# Side-chain swaps in a nanobody against an Asp23/Gls24 family protein

The surface this nanobody covers is made of two helices and nearby loops, where hydrophobic side chains lie beside polar and acidic ones. It belongs to an Asp23/Gls24 family envelope stress response protein from Eubacteriales, and the sequence shown may be just one domain.

Target sequence: MEPKNNKATGSMKISEEVVATIVKSVLSEIEGVHSLATRPVAPSEMLMKNASLKPITIYLSADVAAIDICVNLCFGVKLKSIAEQIQQKVKDTVQDMTGIAVSKVNVFVAGAKPKEQA

Starting nanobody: QVQLQESGGGLVQAGGSLRLSCTTSGLTSRVNVISWFRQAPGEEREFVGAIVRIIGLTDYADSVKGRFTISRDNAKNTFYLQMNSLKTEDTAVYYCAAGRRIGGTSPEDYRYWGQGTQVTVSS

Predicted structure:
Amino acid sequence: MEPKNNKATGSMKISEEVVATIVKSVLSEIEGVHSLATRPVAPSEMLMKNASLKPITIYLSADVAAIDICVNLCFGVKLKSIAEQIQQKVKDTVQDMTGIAVSKVNVFVAGAKPKEQA
Amino acid sequence: QVQLQESGGGLVQAGGSLRLSCTTSGLTSRVNVISWFRQAPGEEREFVGAIVRIIGLTDYADSVKGRFTISRDNAKNTFYLQMNSLKTEDTAVYYCAAGRRIGGTSPEDYRYWGQGTQVTVSS
């Protein structure tokens, strides 16, 4: 059993939840991203307590993360351009804040939506 | 230029409470973590707790968990350490520090430091 707190080494454990929270913060700052979206859930997954694929999924292994992000975009954005911006900002921010290497950032676009509240 | 200034230290009886403030100026976007350390006479600086600026997540040393809470003001330029259920072993100079990387619990992980404020817990 790993020690809960390792005061002597000067590092605390970065969880998938922490990384996901960082990603949410980054996405909120990118113009053209309308909202987070969920991917379709297989019928068998609907019977589980966690029945949805989260909009942000972190696959964390050793000191490397792969990140899956599902979003709705605003009308009028260039899909490739905004996807690349998401990938670059998410990778840079996560690596800078955590020191965890990001092997890839996959961006899934669920749809496009009008700016409802504007 | 990043500057940190602690205040709010003083004398308090065991079991009492005290709130420290860390007023910051010049924080850049590369400062991601504000932390508190403490140093008793003859000891090395010991990690107390930290807050991640943009997401508000906190972490604490086991010795203070459940008794100390880190928060920030609405203007986001002052960070607080609320210390409850104080013990005589909490007596120390308390420092706030600013750094880049989440999860650092060693003084070497932090580039910017305040000058410290004395907290004395009497029985």

Residues are numbered sequentially along each chain, without an antibody numbering scheme. Every structure and effect on binding here is a model's presumably sensible guess, and none has been measured.

At the start, the binder's N32 in CDR1 meets target D96 and M97. In CDR2, I54, I55, L57 and D59 spread across target M12, V18, T21, I22 and M97. In CDR3, R100, R101 and I102 follow the target from D96 to G99, with I102 also reaching target M12 and I14, while binder T105 meets target G10.

Each design is made from the best design so far and compared with it.

## Design 1: I54R

Q: What happens when arginine replaces isoleucine 54 in CDR2?

A: I54R improves predicted binding and is carried forward. Isoleucine rests against target M97. Arginine keeps that contact, hydrogen-bonds to target S25 and forms a salt bridge with target E29. Its long carbon stem appears to do the isoleucine's job while its charged tip reaches polar partners.

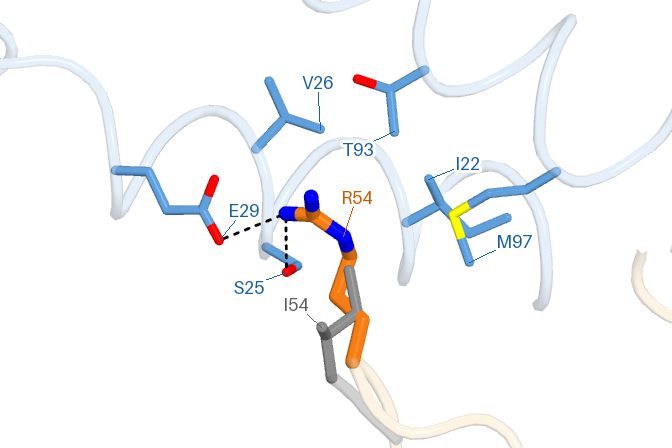
I54R near target S25, E29 and M97, with the old side chain gray, the new one orange and target residues blue. Dashes in these pictures mark polar contacts in a single prediction; the text follows the consensus of the predictions, so the two can differ.

## Design 2: G103P

Q: How does proline fare in place of glycine 103 in CDR3?

A: Predicted binding is weaker with G103P, so glycine stays. Glycine only grazes target S11, whereas proline lies against target M12. However, binder R30 loses a salt bridge to target D96, and binder R54 loses its hydrogen bond to target S25. The rigid ring may subtly alter how the nanobody sits.

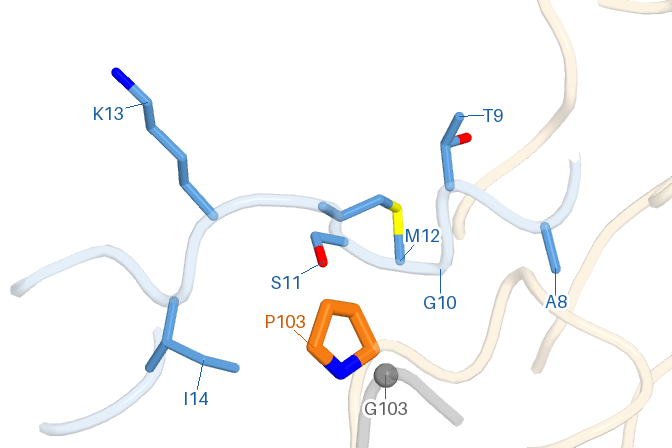
G103P beside the target stretch from A8 to I14.

## Design 3: R101G

Q: What follows from swapping arginine 101 in CDR3 for glycine?

A: R101G greatly reduces predicted binding and is dropped. Arginine hydrogen-bonds to the backbone of target D96 and leans on target T98 and G99. The variant cannot be placed reliably on the target. Losing those contacts and making the loop more flexible could both contribute.

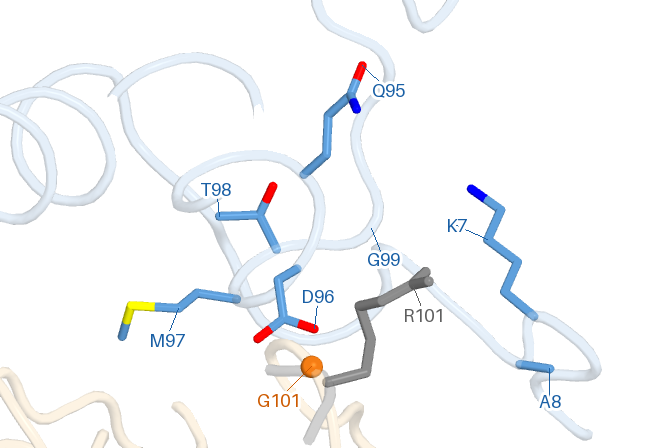
R101G with target residues Q95 to G99.

## Design 4: G103F

Q: What does phenylalanine do at CDR3 position 103?

A: The modelled interaction gets stronger, and G103F joins I54R in the best design so far. Where glycine merely brushes target S11, the ring settles against target M12, K13, I14 and V18. Covering this largely hydrophobic patch probably accounts for the gain.

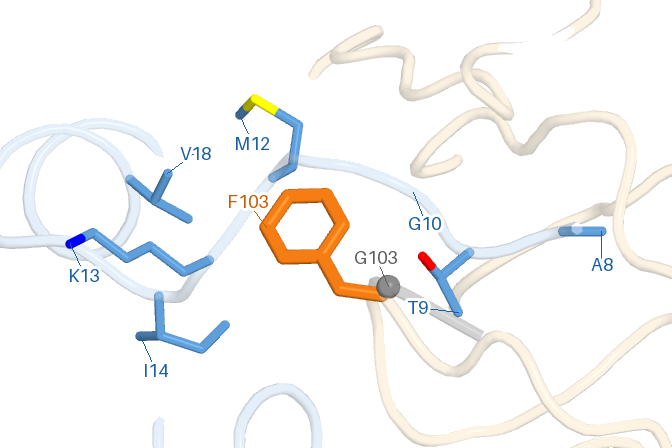
G103F among target M12, K13, I14 and V18.

## Design 5: N32M and I55H

Q: What is the effect of methionine 32 in CDR1 together with histidine 55 in CDR2?

A: With N32M and I55H, predicted binding is far weaker, and neither is kept. Beforehand, asparagine hydrogen-bonds to target D96 and touches target M97, while isoleucine sits on target T21 and I22. Afterwards, no dependable arrangement emerges. Methionine cannot donate that hydrogen bond and histidine is more polar than isoleucine, but their effects cannot be separated.

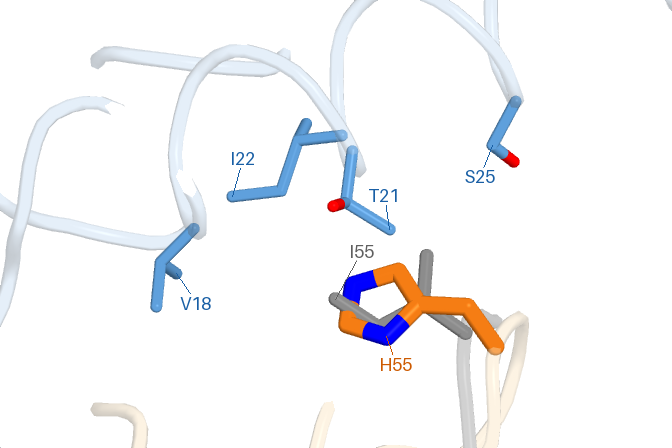
I55H, with the variant laid onto the earlier design's pose, near target V18, T21, I22 and S25.

## Design 6: N32H and D59Y

Q: What is the effect of histidine 32 in CDR1 together with tyrosine 59 in CDR2?

A: N32H and D59Y together strengthen predicted binding, and both are carried forward. Histidine preserves asparagine's hydrogen bond to target D96 and its contact with target M97, and also presses against D96. Tyrosine gives up aspartate's contacts with target G10 and S11 and its hydrogen bonds to that loop, but still touches target M12. Binder I102 gains contact with target T98. A closer fit may outweigh the lost hydrogen bonds, though neither swap can claim the credit alone.

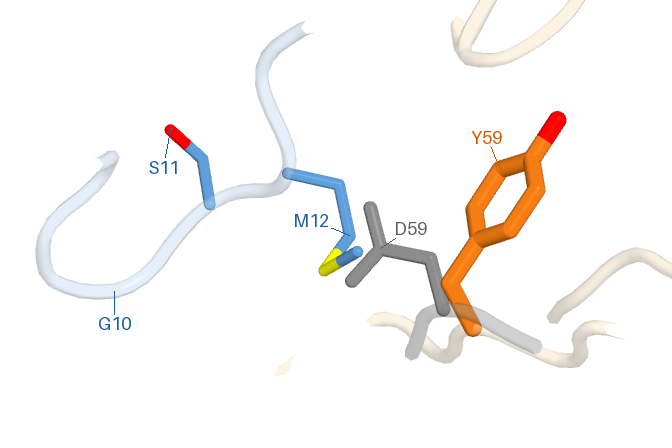
D59Y beside target G10, S11 and M12.

## Design 7: R101D

Q: How does aspartate compare with arginine at CDR3 position 101?

A: R101D weakens the modelled interaction, so arginine stays. Aspartate only skims target M97 and T98, losing arginine's hydrogen bond to the target D96 backbone and its close fit against T98 and G99. Nearby contacts rearrange: binder R100 picks up a bond to that backbone, for example, while binder I102 leaves target I14. A short side chain with no hydrogen-bond donor seems a poor substitute.

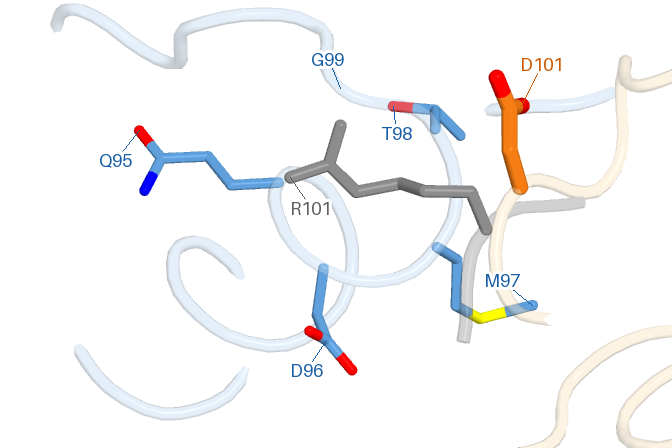
R101D alongside target residues Q95 to G99.

## Design 8: I55T

Q: What happens with threonine in place of isoleucine 55 in CDR2?

A: Predicted binding is sharply reduced, and I55T is discarded. Both side chains contact target T21 and I22, but the nanobody shifts position. The contacts alone do not explain so large a loss. Possibly the smaller, more polar threonine seats the loop less well on this helix.

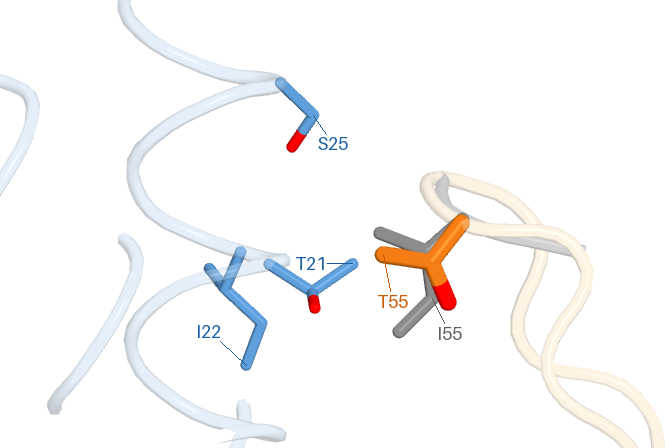
I55T facing target T21, I22 and S25.

## Design 9: R54I

Q: With the other swaps in place, what does returning CDR2 position 54 to isoleucine do?

A: R54I makes predicted binding weaker, and arginine is retained. Isoleucine still touches target S25 and M97, and its backbone hydrogen-bonds to S25. The salt bridge to target E29 disappears, which suggests that this charge pair is much of arginine's advantage.

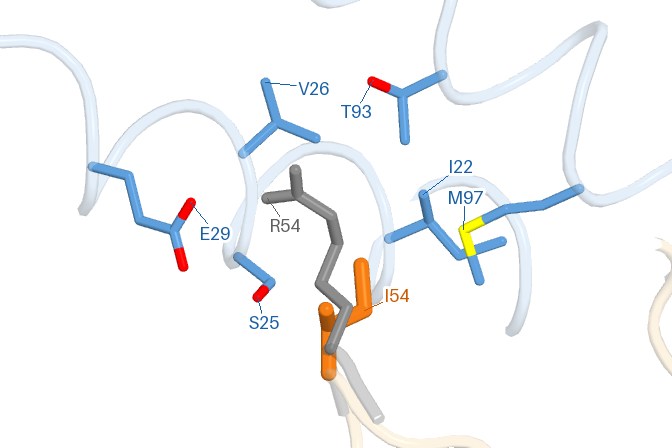
R54I near target S25, E29 and M97.

## Design 10: V31I and G104A

Q: What comes of isoleucine 31 in CDR1 combined with alanine 104 in CDR3?

A: Predicted binding is essentially unchanged by V31I and G104A, and the best design so far stays as it is. Neither position holds a consistent contact with the target before or after, so the added carbons presumably have little to act on.

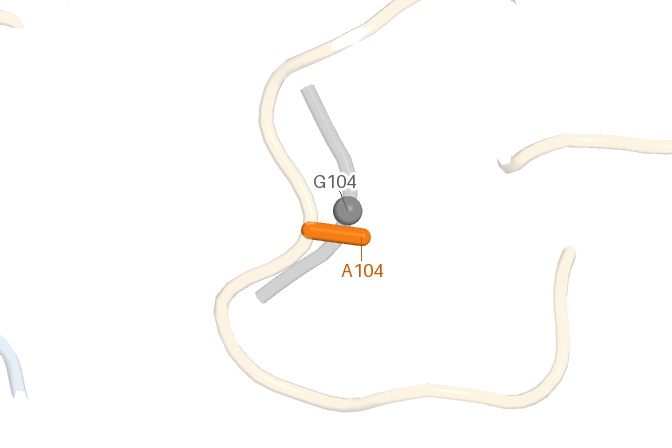
G104A, with no target residue near enough to be drawn.

## Design 11: R54F and R101S

Q: How does the binder fare with phenylalanine 54 in CDR2 and serine 101 in CDR3?

A: The modelled interaction gets much weaker with R54F and R101S, so both are dropped. Binder R54 engages target S25, E29 and M97, and binder R101 engages target D96, T98 and G99. The variant has no trustworthy placement. Phenylalanine cannot form a salt bridge and serine has little reach, so either or both may be responsible.

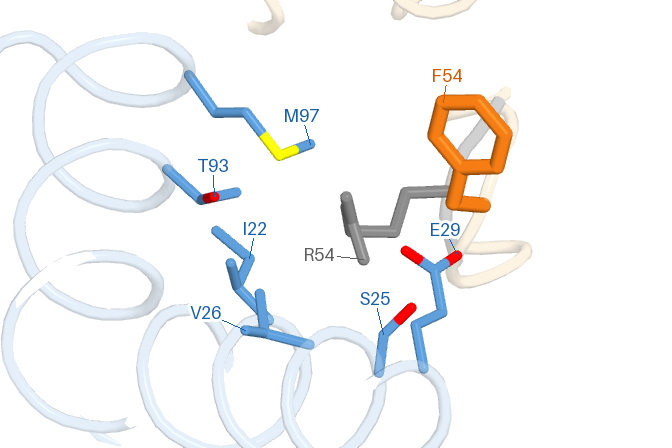
R54F with target S25, E29 and M97.

## Design 12: R30G and R100K

Q: What if arginine 30 in CDR1 becomes glycine and arginine 100 in CDR3 becomes lysine?

A: R30G with R100K reduces predicted binding, and both arginines stay. Each lies against target D96 and forms a salt bridge with it. Lysine maintains that arrangement, while glycine hardly reaches the aspartate. The missing bridge from position 30 is a plausible cause, although neither swap is tested alone.

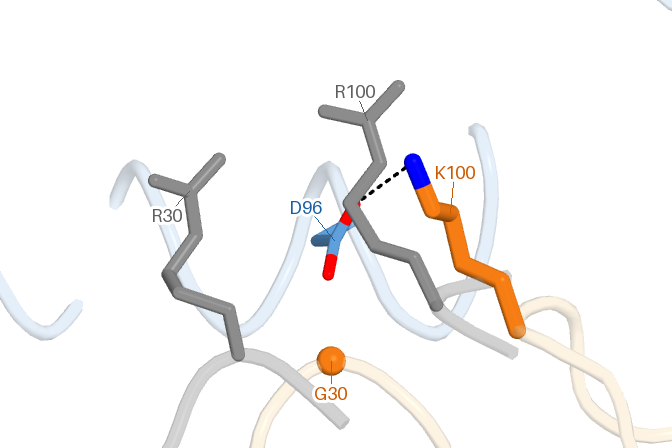
R100K and R30G around target D96.

## Design 13: I55M and L57Y

Q: What do methionine 55 and tyrosine 57 do together in CDR2?

A: Predicted binding is much weaker with I55M and L57Y, and the pair is set aside. Methionine meets target T21 and I22, as isoleucine does. Leucine 57 is only in glancing contact with target V18, whereas tyrosine hydrogen-bonds to the backbone of target M1. The nanobody shifts, and its I102 loses target T98. Either new shape might be unsettling the fit.

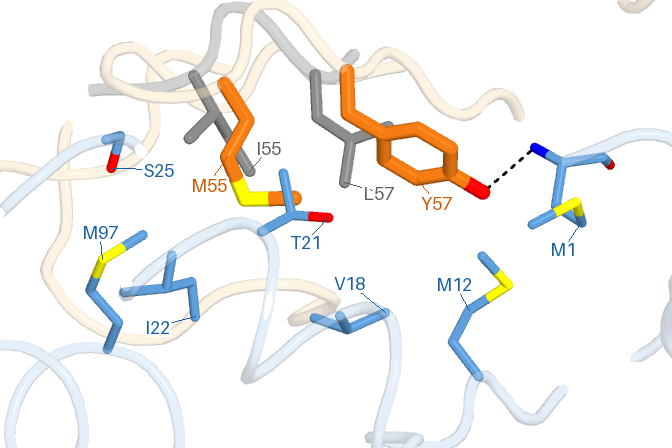
I55M and L57Y with target M1, V18, T21 and I22.

## Design 14: R54T

Q: How does threonine serve at CDR2 position 54?

A: R54T weakens predicted binding and is not kept. Threonine just brushes target S25, without arginine's hydrogen bond there, its bridge to target E29 or its contact with target M97. Binder H32 also fits less closely against target D96. Threonine is probably too short to span this site, and it carries no charge.

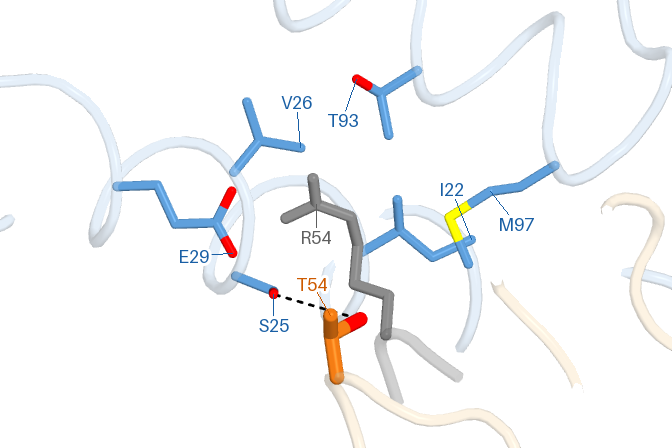
R54T beside target S25, E29 and M97.

## Design 15: R100N

Q: What results from asparagine in place of arginine 100 in CDR3?

A: The modelled interaction gets weaker with R100N, so arginine remains. Asparagine hydrogen-bonds to both the side chain and backbone of target D96, replacing arginine's close contact and salt bridge. Neutral hydrogen bonds apparently do not make up for a long, positive side chain beside this aspartate.

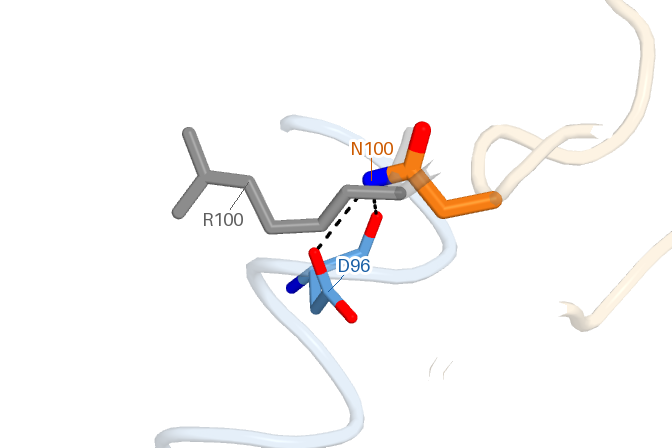
R100N next to target D96.

## Design 16: I102F

Q: What happens when phenylalanine replaces isoleucine 102 in CDR3?

A: I102F brings a large reduction in predicted binding and is rejected. Both residues touch target M97 and T98 and form a backbone-to-backbone hydrogen bond with M97, but the ring trades target I14 for V18 and I22. Meanwhile, binder H32 loosens against target D96, and binder R101 loses target T98 and G99. The extra bulk may push these neighbors out of place.

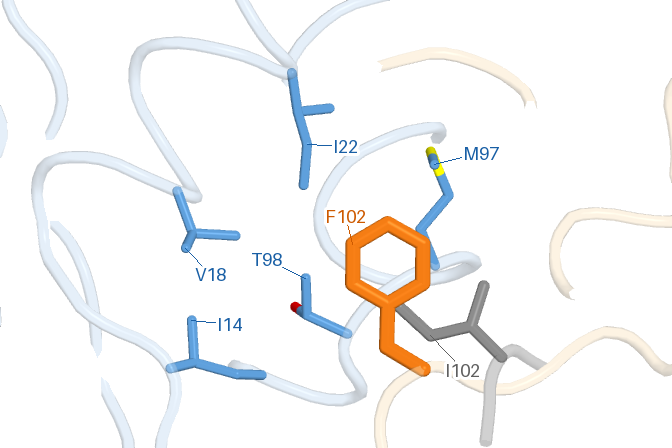
I102F among target I14, V18, I22, M97 and T98.

## Design 17: F103L

Q: How does leucine compare with phenylalanine at CDR3 position 103?

A: F103L leaves predicted binding about the same, and phenylalanine stays. Leucine retains target M12 and I14, loses K13 and V18, and adds a backbone-to-backbone hydrogen bond with M12. Binder L57 now meets target V18 and binder T105 bonds to target G10, while binder I102 loses target I14. These gains and losses seem to cancel.

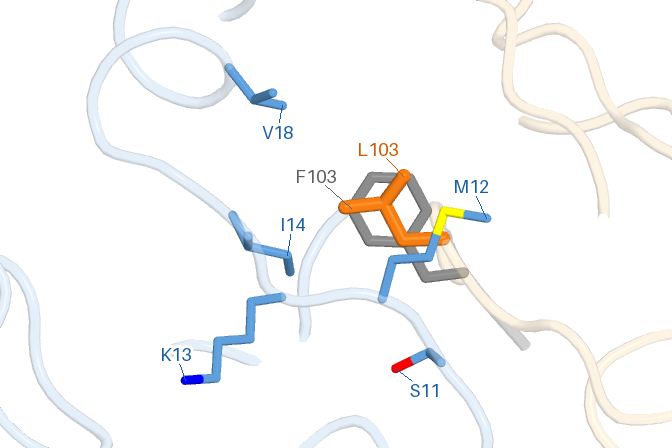
F103L near target M12, K13, I14 and V18.

## Design 18: R54Q

Q: What does glutamine do at CDR2 position 54?

A: Predicted binding is reduced by R54Q, so arginine is kept. Glutamine hydrogen-bonds through its backbone to target S25, but lacks arginine's close fit against target S25 and M97 and its salt bridge to target E29. Polarity alone appears insufficient here.

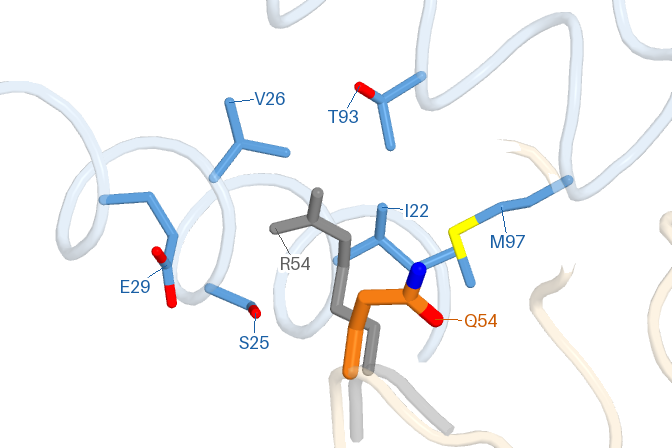
R54Q with target S25, E29 and M97.

## The resulting nanobody

The best design overall is design 6, which carries N32H, I54R, D59Y and G103F. Its predicted binding is far stronger than that of the starting nanobody, and its interface is modelled with confidence.

Final sequence: QVQLQESGGGLVQAGGSLRLSCTTSGLTSRVHVISWFRQAPGEEREFVGAIVRRIGLTYYADSVKGRFTISRDNAKNTFYLQMNSLKTEDTAVYYCAAGRRIFGTSPEDYRYWGQGTQVTVSS

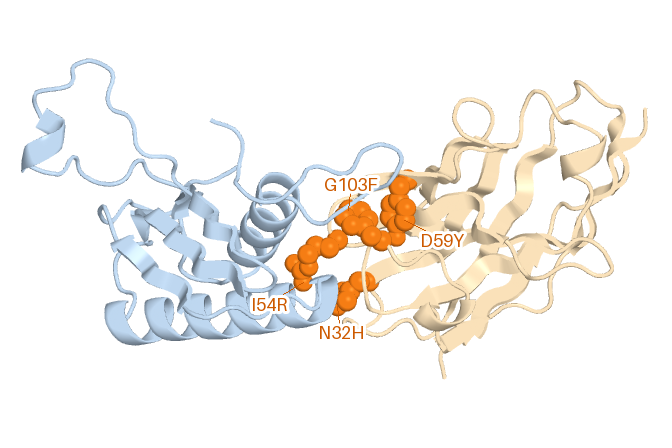
The whole final complex, with the target pale blue, the binder pale orange and side chains that differ from the start as orange spheres.

## What this target wants from a binder

The predictions favor positive charge facing the target's acidic residues. At binder position 54, arginine reaches target E29 while lying across S25 and M97, and it outperforms isoleucine, threonine and glutamine. Binder R30 and R100 pair with target D96. Binder R101 holds that residue's backbone and the adjoining target loop, a role that neither glycine nor aspartate fills.

They also favor hydrophobic side chains of suitable size. Binder position 103 takes phenylalanine or leucine about equally well against target M12 and I14. Isoleucine is preferred at binder position 55, on target T21 and I22, and at binder position 102, beside target M97. Binder H32 and Y59 are supported as a pair, facing target D96 and M12 respectively.

On the binder, the predictions argue against replacing the interface arginines with shorter neutral or acidic residues, and against proline at 103, threonine at 55 and phenylalanine at 102. A new local contact can come at the cost of others, so each swap is best judged across the whole modelled interface.